# Designing an antibody Fv against the thioesterase PaaI

The target is hydroxyphenylacetyl-CoA thioesterase PaaI from the Terrabacteria group.

Target sequence: MFAADAASNALGIELLHLDEGTARLSMTITARMVNGHGIGHGGYVFLLADSAFSCACNREGSVTVAAQAEIDFIAPVHVGDELVADAVERASFGRSGIYDITVRRGDQVVAEFRGRSRTLR

Starting Fv, numbered sequentially along each chain: VH: QVQLVQSGAEVKKPGASVKVSCKAFGYTFTRRTIHWVRQAPGQGLEWVGWILPSFGITNYAQKFQGRVTMTRDTSISTAYMELSRLRSDDTAVYYCARFHDRYFALGIWGQGTMVTVSS VL: DIQMTQSPSSVSASVGDRVTIACRASESISNDLNWYQQRPGKAPQLLIYAASNLQSGVPSRFSGSGSGTDFTLTINSLQPEDFATYYCQQFYSSQVTFGGGTKLEIK

Structure prediction before any mutation:
Amino acid sequence: MFAADAASNALGIELLHLDEGTARLSMTITARMVNGHGIGHGGYVFLLADSAFSCACNREGSVTVAAQAEIDFIAPVHVGDELVADAVERASFGRSGIYDITVRRGDQVVAEFRGRSRTLR
Amino acid sequence: QVQLVQSGAEVKKPGASVKVSCKAFGYTFTRRTIHWVRQAPGQGLEWVGWILPSFGITNYAQKFQGRVTMTRDTSISTAYMELSRLRSDDTAVYYCARFHDRYFALGIWGQGTMVTVSS
Amino acid sequence: DIQMTQSPSSVSASVGDRVTIACRASESISNDLNWYQQRPGKAPQLLIYAASNLQSGVPSRFSGSGSGTDFTLTINSLQPEDFATYYCQQFYSSQVTFGGGTKLEIK
Repeated sequence: MFAADAASNALGIELLHLDEGTARLSMTITARMVNGHGIGHGGYVFLLADSAFSCACNREGSVTVAAQAEIDFIAPVHVGDELVADAVERASFGRSGIYDITVRRGDQVVAEFRGRSRTLR
Repeated sequence: QVQLVQSGAEVKKPGASVKVSCKAFGYTFTRRTIHWVRQAPGQGLEWVGWILPSFGITNYAQKFQGRVTMTRDTSISTAYMELSRLRSDDTAVYYCARFHDRYFALGIWGQGTMVTVSS
Repeated sequence: DIQMTQSPSSVSASVGDRVTIACRASESISNDLNWYQQRPGKAPQLLIYAASNLQSGVPSRFSGSGSGTDFTLTINSLQPEDFATYYCQQFYSSQVTFGGGTKLEIK
């Protein structure tokens, strides 16, 4: 599952806590993740949130994929920021699930993400 | 009722291993992470690690890395903690505790298992 | 590892008193701080999660506050059943740690 995700491992995304429907991951913003103004590229923040979503929605013995994802970028991030993403299941309907992911720097929310999952079989 | 029921007290000699069990009741065992926490006589609480039963994924406290193994048997809803190369300072009550349903906290605790290591 | 320092290590108080217990983290843990009560001879029980939220069934005389590195557990109008040891615990990092405990004794 997470150990086999090459993109997450390459970016130093770390699994802190895992439960069914809930996950906490971290990532530190590095110099290679910022734009020319020193602001972290939103794509890395999105990938952290998406990794937390994936961890929270996966179940052993089933195939679950992302059907939809959306993000609101609330605050900029900078080199050295340690980001924490908390994923929580909001709803489960048949083969679909809705998950909210909050990305924080300390107490400050930097992004809110909603993922919609679908279990294929 | 949600509860965790642990195996009985153990007495071991230095150098031996101990395997403590934690049987879950009243919920779907595979859905919640089980933590292990110990308490030496008269001392505070010390975290040992956790296991998520569905995938068997573990995370151990650095102090115990290389000496602790956490496993589970999902067919009987039971988690295990095995500690090897025991020494006298491993004498403690060992608790299992379950992850809370919605919060990052330990909401349900087993009754504890006394492990005594003496010659 | 994030070190959790509790103070005082013990406190003597009378029924009806207001008691405050402090917990300090060696680095910021946001609000990811839990409090547990352990009565003599019993397993710990969750009192407060996420710094300030009471677990179901916990009396309203218990409250928690703080964020970052400095946290406080307060017991208003101490009752006989509150004589126990109290532990803070951070759940922020993948290496979970507890404070050393505060033993609350009857005066």

Every structure here is predicted, and every verdict on binding is computed from those structures rather than measured.

## The rim of the interface

Round 1 pairs light-chain Ser30→Asn with light-chain Ser94→His and scores far below the starting design, our first baseline. Ser30 in CDR-L1 hydrogen-bonds to target Arg104 and Asp107, while Ser94 in CDR-L3 rests against target Leu16. The variant cannot be placed reliably on the target. Larger side chains may crowd these spots, but either replacement could be responsible.

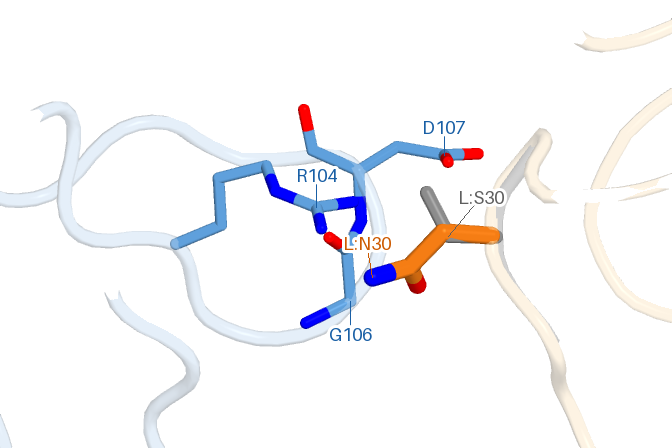
Light-chain Ser30→Asn near target Arg104 and Asp107, with the variant overlaid on the baseline pose, the old side chain gray, the new one orange and target residues blue. These views use one predicted model apiece and draw its polar contacts as dashes; the discussion ignores those that don't recur across predictions.

Round 2 combines heavy-chain Ser54→Tyr and Arg102→Gln, which are predicted to be very harmful together. Ser54 in CDR-H2 only grazes target Glu60, as Arg102 in CDR-H3 does target Glu89, yet the variant has no dependable binding position. Such faint contacts do not explain so large a loss.

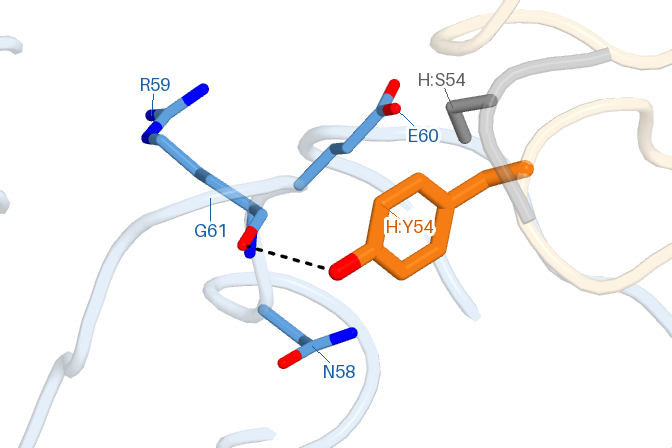
Heavy-chain Ser54→Tyr beside target Asn58, Arg59 and Glu60.

## The target strand from Leu16 to Asp19

In round 3, heavy-chain Phe99→Asn and light-chain Ser93→Gly score above the baseline. Phe99 in CDR-H3 presses a nonpolar ring against target Asp19. Asn99 stays in contact and adds a hydrogen bond, an amide being a natural partner for a carboxylate. Light-chain position 93 bonds to target His17 through its backbone, which glycine still does. The new bond plausibly explains the gain, though neither replacement is tested alone. Both enter the baseline.

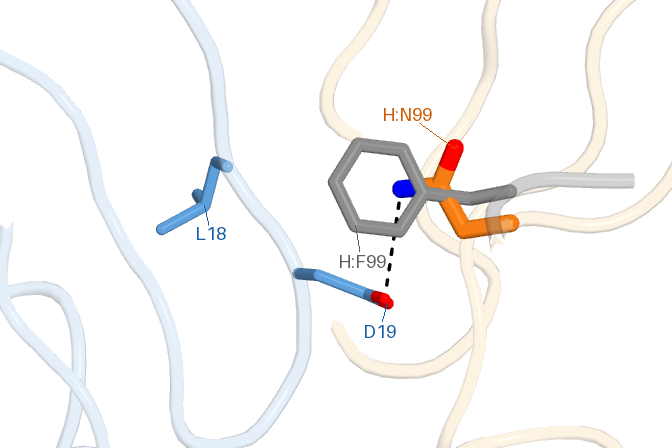
Heavy-chain Phe99→Asn with target Leu18 and Asp19.

Round 4, heavy-chain Trp50→Ser, is predicted to be harmless but no help. The CDR-H2 tryptophan leans on target His17, whereas serine finds no lasting partner. The salt bridge from heavy-chain Arg32 to target Asp19 also disappears. Neither contact seems essential, and the baseline keeps Trp50.

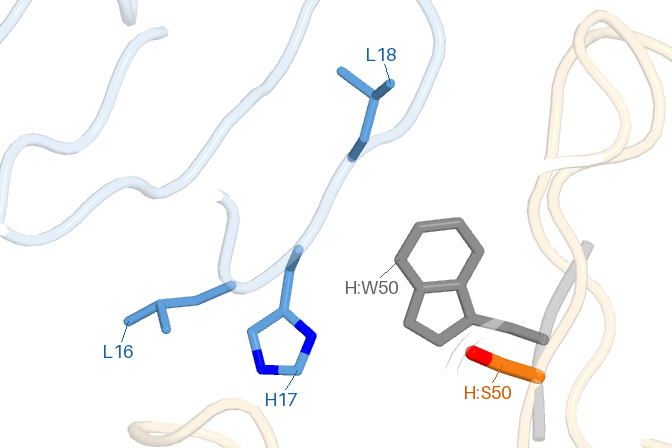
Heavy-chain Trp50→Ser alongside target Leu16, His17 and Leu18.

Round 5 makes heavy-chain Asn99→Phe and light-chain Phe91→Ser, a pair expected to hurt badly. In the baseline, Asn99 bonds to target Asp19, while Phe91 in CDR-L3 lies against target His17 and uses its backbone to bond to His17 and Arg24. No trustworthy complex emerges for the variant. Because the starting design docks with Phe99, suspicion falls on the small, polar Ser91, although its effect is not isolated.

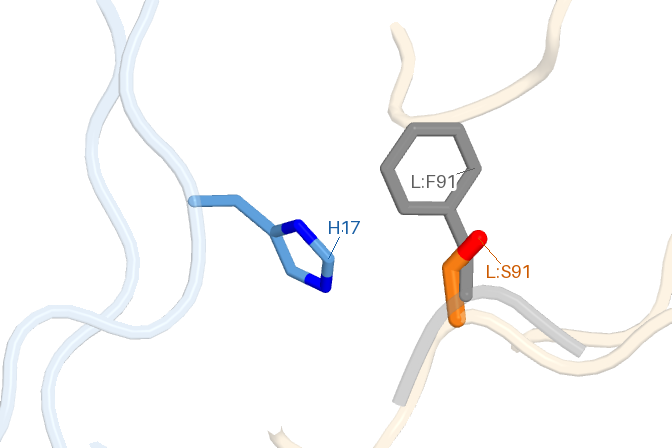
Light-chain Phe91→Ser next to target His17.

With light-chain Phe91→Ile and Ser94→Thr, round 6 scores about level with the baseline. Ile91 gives up the packing against target His17 but preserves the backbone bonds to His17 and Arg24. Thr94 keeps contact with target Leu16 and also reaches Glu14. At target Asp19, heavy-chain Phe104 gains a contact and heavy-chain Arg32 loses its salt bridge. Position 91 apparently does not require a ring, at least in this combination. Neither replacement is kept.

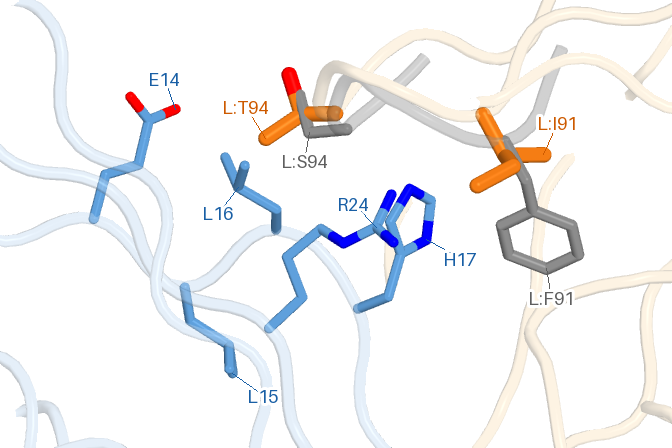
Light-chain Phe91→Ile and Ser94→Thr with target Glu14, Leu16, His17 and Arg24.

Round 7 brings light-chain Tyr92→Leu and Gly93→Tyr, which together are predicted to be helpful. Tyr92 sits against target Val84, while Leu92 instead makes a backbone hydrogen bond to target Arg24. Tyr93 retains the backbone bond to target His17 and lays its side chain against target Leu16 and Glu82. The ring probably covers surface that glycine leaves open, but the credit belongs to the pair, and both are carried forward.

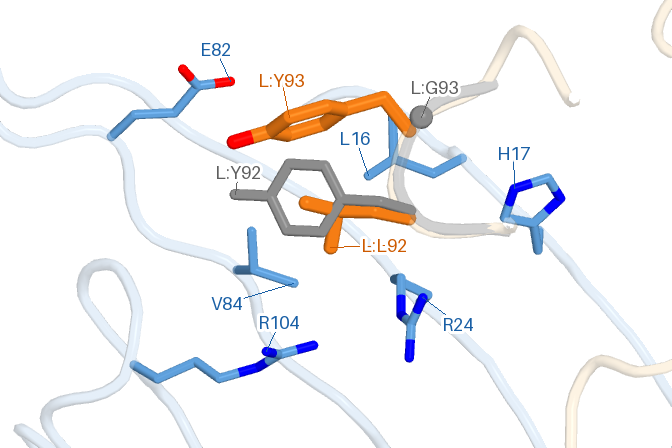
Light-chain Tyr92→Leu and Gly93→Tyr among target Leu16, His17, Arg24, Glu82 and Val84.

## Charged patches flanking the strand

Round 8 changes only heavy-chain Arg31→Ser and scores below the baseline. Arg31 in CDR-H1 holds target Glu20 through a salt bridge, close packing and a hydrogen bond between backbones. With serine, the Fv docks differently, and the backbone of position 31 pairs with that of target Ser92. The long, positive side chain appears to help locate the loop at Glu20.

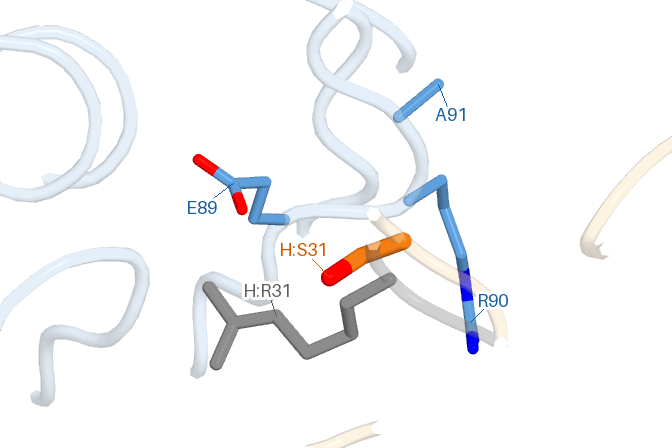
Heavy-chain Arg31→Ser near target Glu89, Arg90 and Ala91, with the baseline Fv overlaid on the variant's pose.

Heavy-chain Thr30→Arg and Phe55→Asp, in round 9, are expected to hurt severely. Thr30 merely brushes target Glu20, but Phe55 in CDR-H2 nestles against target Met1, Asn58, Arg59 and Glu60. The prediction settles on no convincing arrangement for the variant. Aspartate would remove a broad nonpolar surface and put negative charge near Glu60, a reasonable explanation, though the bulky Arg30 may contribute.

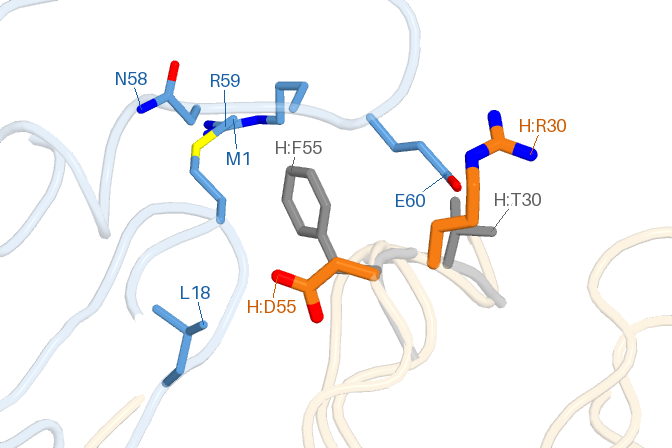
Heavy-chain Phe55→Asp and Thr30→Arg with target Met1, Leu18, Asn58, Arg59 and Glu60, the variant overlaid on the baseline pose.

Round 10, light-chain Asp32→Ser, scores far below the baseline. Asp32 in CDR-L1 forms salt bridges with target Arg24 and Arg104, whereas Ser32 makes only a glancing contact with target Arg95. Since nothing else is replaced, the loss traces to this position, most likely because a neutral hydroxyl cannot balance the arginines as a carboxylate does.

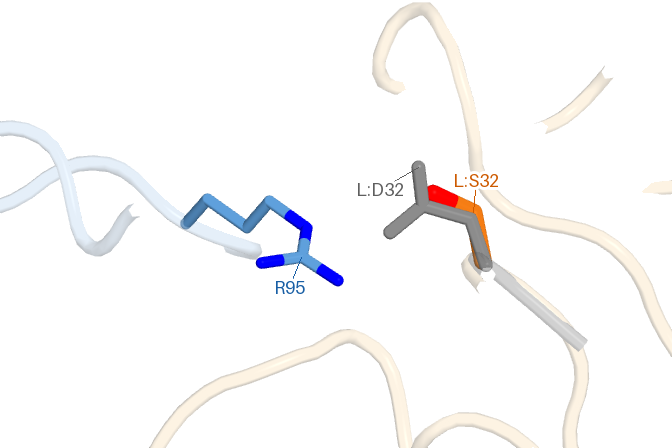
Light-chain Asp32→Ser near target Arg95, with the baseline Fv overlaid on the variant's pose.

## Heavy-chain and light-chain loops across the site

Round 11 joins heavy-chain Arg31→Ser to light-chain Tyr93→Gly and is predicted to be harmful. The Fv shifts, and position 31 leaves target Glu20 for target Glu89, Arg90 and Ser92. Gly93 keeps none of the tyrosine's contacts with target Leu16, His17 and Glu82, and heavy-chain Trp50 also parts from His17. Ser31 already hurts alone, and Gly93 bonds to His17 in round 3, so the missing arginine may account for much of this.

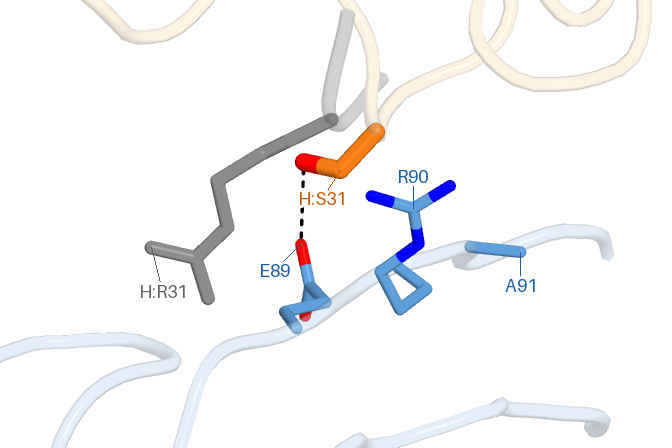
Heavy-chain Arg31→Ser beside target Glu89, Arg90 and Ala91, with the baseline Fv superposed on the variant's pose.

In round 12, heavy-chain Phe55→Ile and light-chain Tyr93→Phe score far below the baseline. In a shifted complex, Ile55 loses the target patch around Met1 and Arg59, and Phe93 loses target Leu16, His17 and Glu82. Hydrogen bonds from heavy-chain Arg31 to target Glu20 and from heavy-chain Asn99 to target Asp19 vanish too. The flat ring at 55, the hydroxyl at 93, or both may matter, even though each replacement looks conservative.

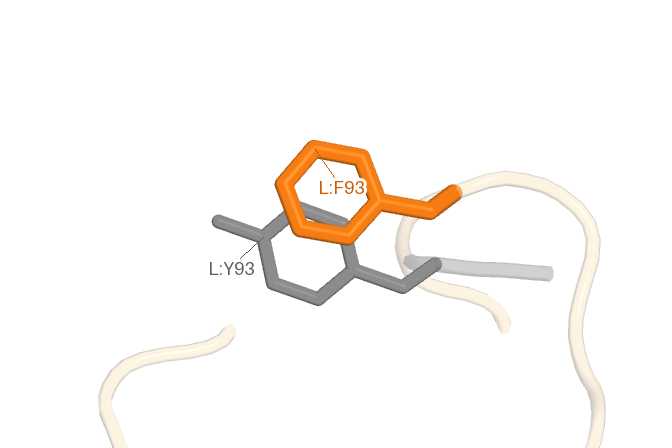
Light-chain Tyr93→Phe, with the baseline Fv overlaid on the variant's pose and no target residue near enough to draw.

Round 13 tries heavy-chain Arg31→Ile with light-chain Phe91→Tyr, and the pair is predicted to be very harmful. The Fv sits differently: Ile31 meets target Arg90 and Ser92 instead of Glu20, and Tyr91 no longer holds target His17 or Arg24. Both serine and isoleucine at 31 accompany a move away from Glu20, suggesting that charge matters there. The share due to the added hydroxyl at 91 is unknown.

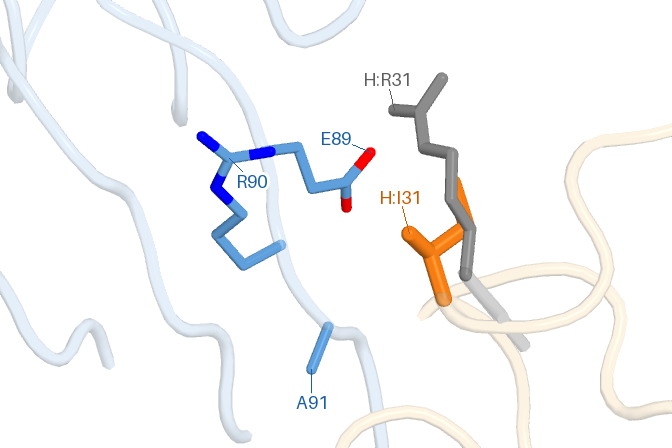
Heavy-chain Arg31→Ile near target Glu89, Arg90 and Ala91, with the baseline Fv overlaid on the variant's pose.

Heavy-chain Thr33→Tyr and light-chain Ser30→Arg make up round 14 and are expected to hurt greatly. Thr33 hydrogen-bonds to the backbone of target Leu18 and, through its own backbone, to target Asp19. Ser30 bonds to target Arg104 and Asp107. The variant's placement is too uncertain to assign contacts. Both small hydroxyl residues give way to large ones, so crowding is plausible, as in round 1, and Arg30 might also repel target Arg104.

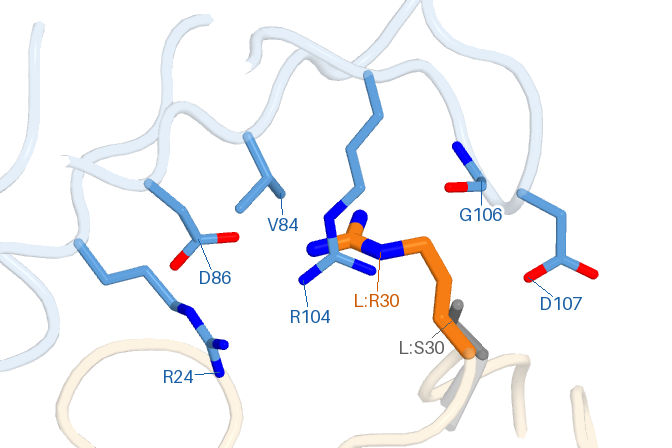
Light-chain Ser30→Arg with target Arg24, Arg104 and Asp107, the variant overlaid on the baseline pose.

## CDR-H2 and target Leu18

Round 15, heavy-chain Leu52→Ile, scores above the baseline and is kept. Both isomers rest on target Leu18, so the visible differences lie nearby. Heavy-chain Phe55 gains contact with Leu18 and loses target Asn58, heavy-chain Arg32 settles against target Asp19, and heavy-chain Trp50 leaves target His17. Branching closer to the backbone may let the surrounding loops fit the strand more snugly.

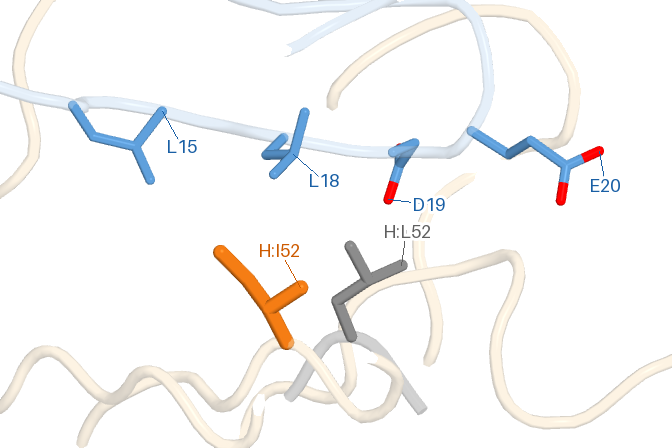
Heavy-chain Leu52→Ile with target Leu15, Leu18, Asp19 and Glu20.

## The whole interface

The best design carries heavy-chain Leu52→Ile and Phe99→Asn with light-chain Tyr92→Leu and Ser93→Tyr, the last by way of glycine. It scores far above the starting design, and its interface is predicted with confidence.

Final Fv: VH: QVQLVQSGAEVKKPGASVKVSCKAFGYTFTRRTIHWVRQAPGQGLEWVGWIIPSFGITNYAQKFQGRVTMTRDTSISTAYMELSRLRSDDTAVYYCARNHDRYFALGIWGQGTMVTVSS VL: DIQMTQSPSSVSASVGDRVTIACRASESISNDLNWYQQRPGKAPQLLIYAASNLQSGVPSRFSGSGSGTDFTLTINSLQPEDFATYYCQQFLYSQVTFGGGTKLEIK

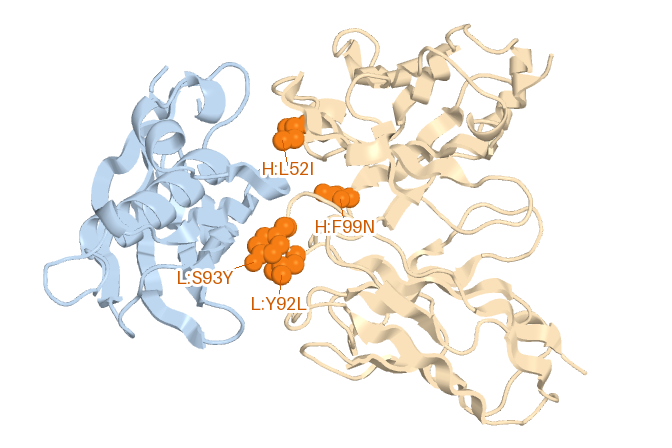
The final complex, with the target pale blue, the Fv pale orange and side chains that differ from the start as orange spheres.

The predictions favor a binder that grips the target strand from Leu16 to Asp19 with both chains. On the heavy chain, that means small polar Thr33 and Asn99 for hydrogen bonds around target Asp19, with branched Ile52 and aromatic Phe55 over target Leu18. On the light chain, the backbone of positions 91 to 93 bonds to target His17 and Arg24. A sizeable nonpolar residue, Phe or Ile, suits position 91, and Leu92 with Tyr93 is the preferred pair. In the final model, that tyrosine covers target Leu16 and hydrogen-bonds to target Glu82.

The predictions also favor complementary charges beside the strand: heavy-chain Arg31 for target Glu20, and light-chain Asp32 for target Arg24 and Arg104. Single replacements argue clearly against removing either. With less certainty, since the evidence comes from pairs, they disfavor enlarging light-chain Ser30 or heavy-chain Thr33, taking the ring from heavy-chain Phe55, or putting Ser or Tyr at light-chain position 91.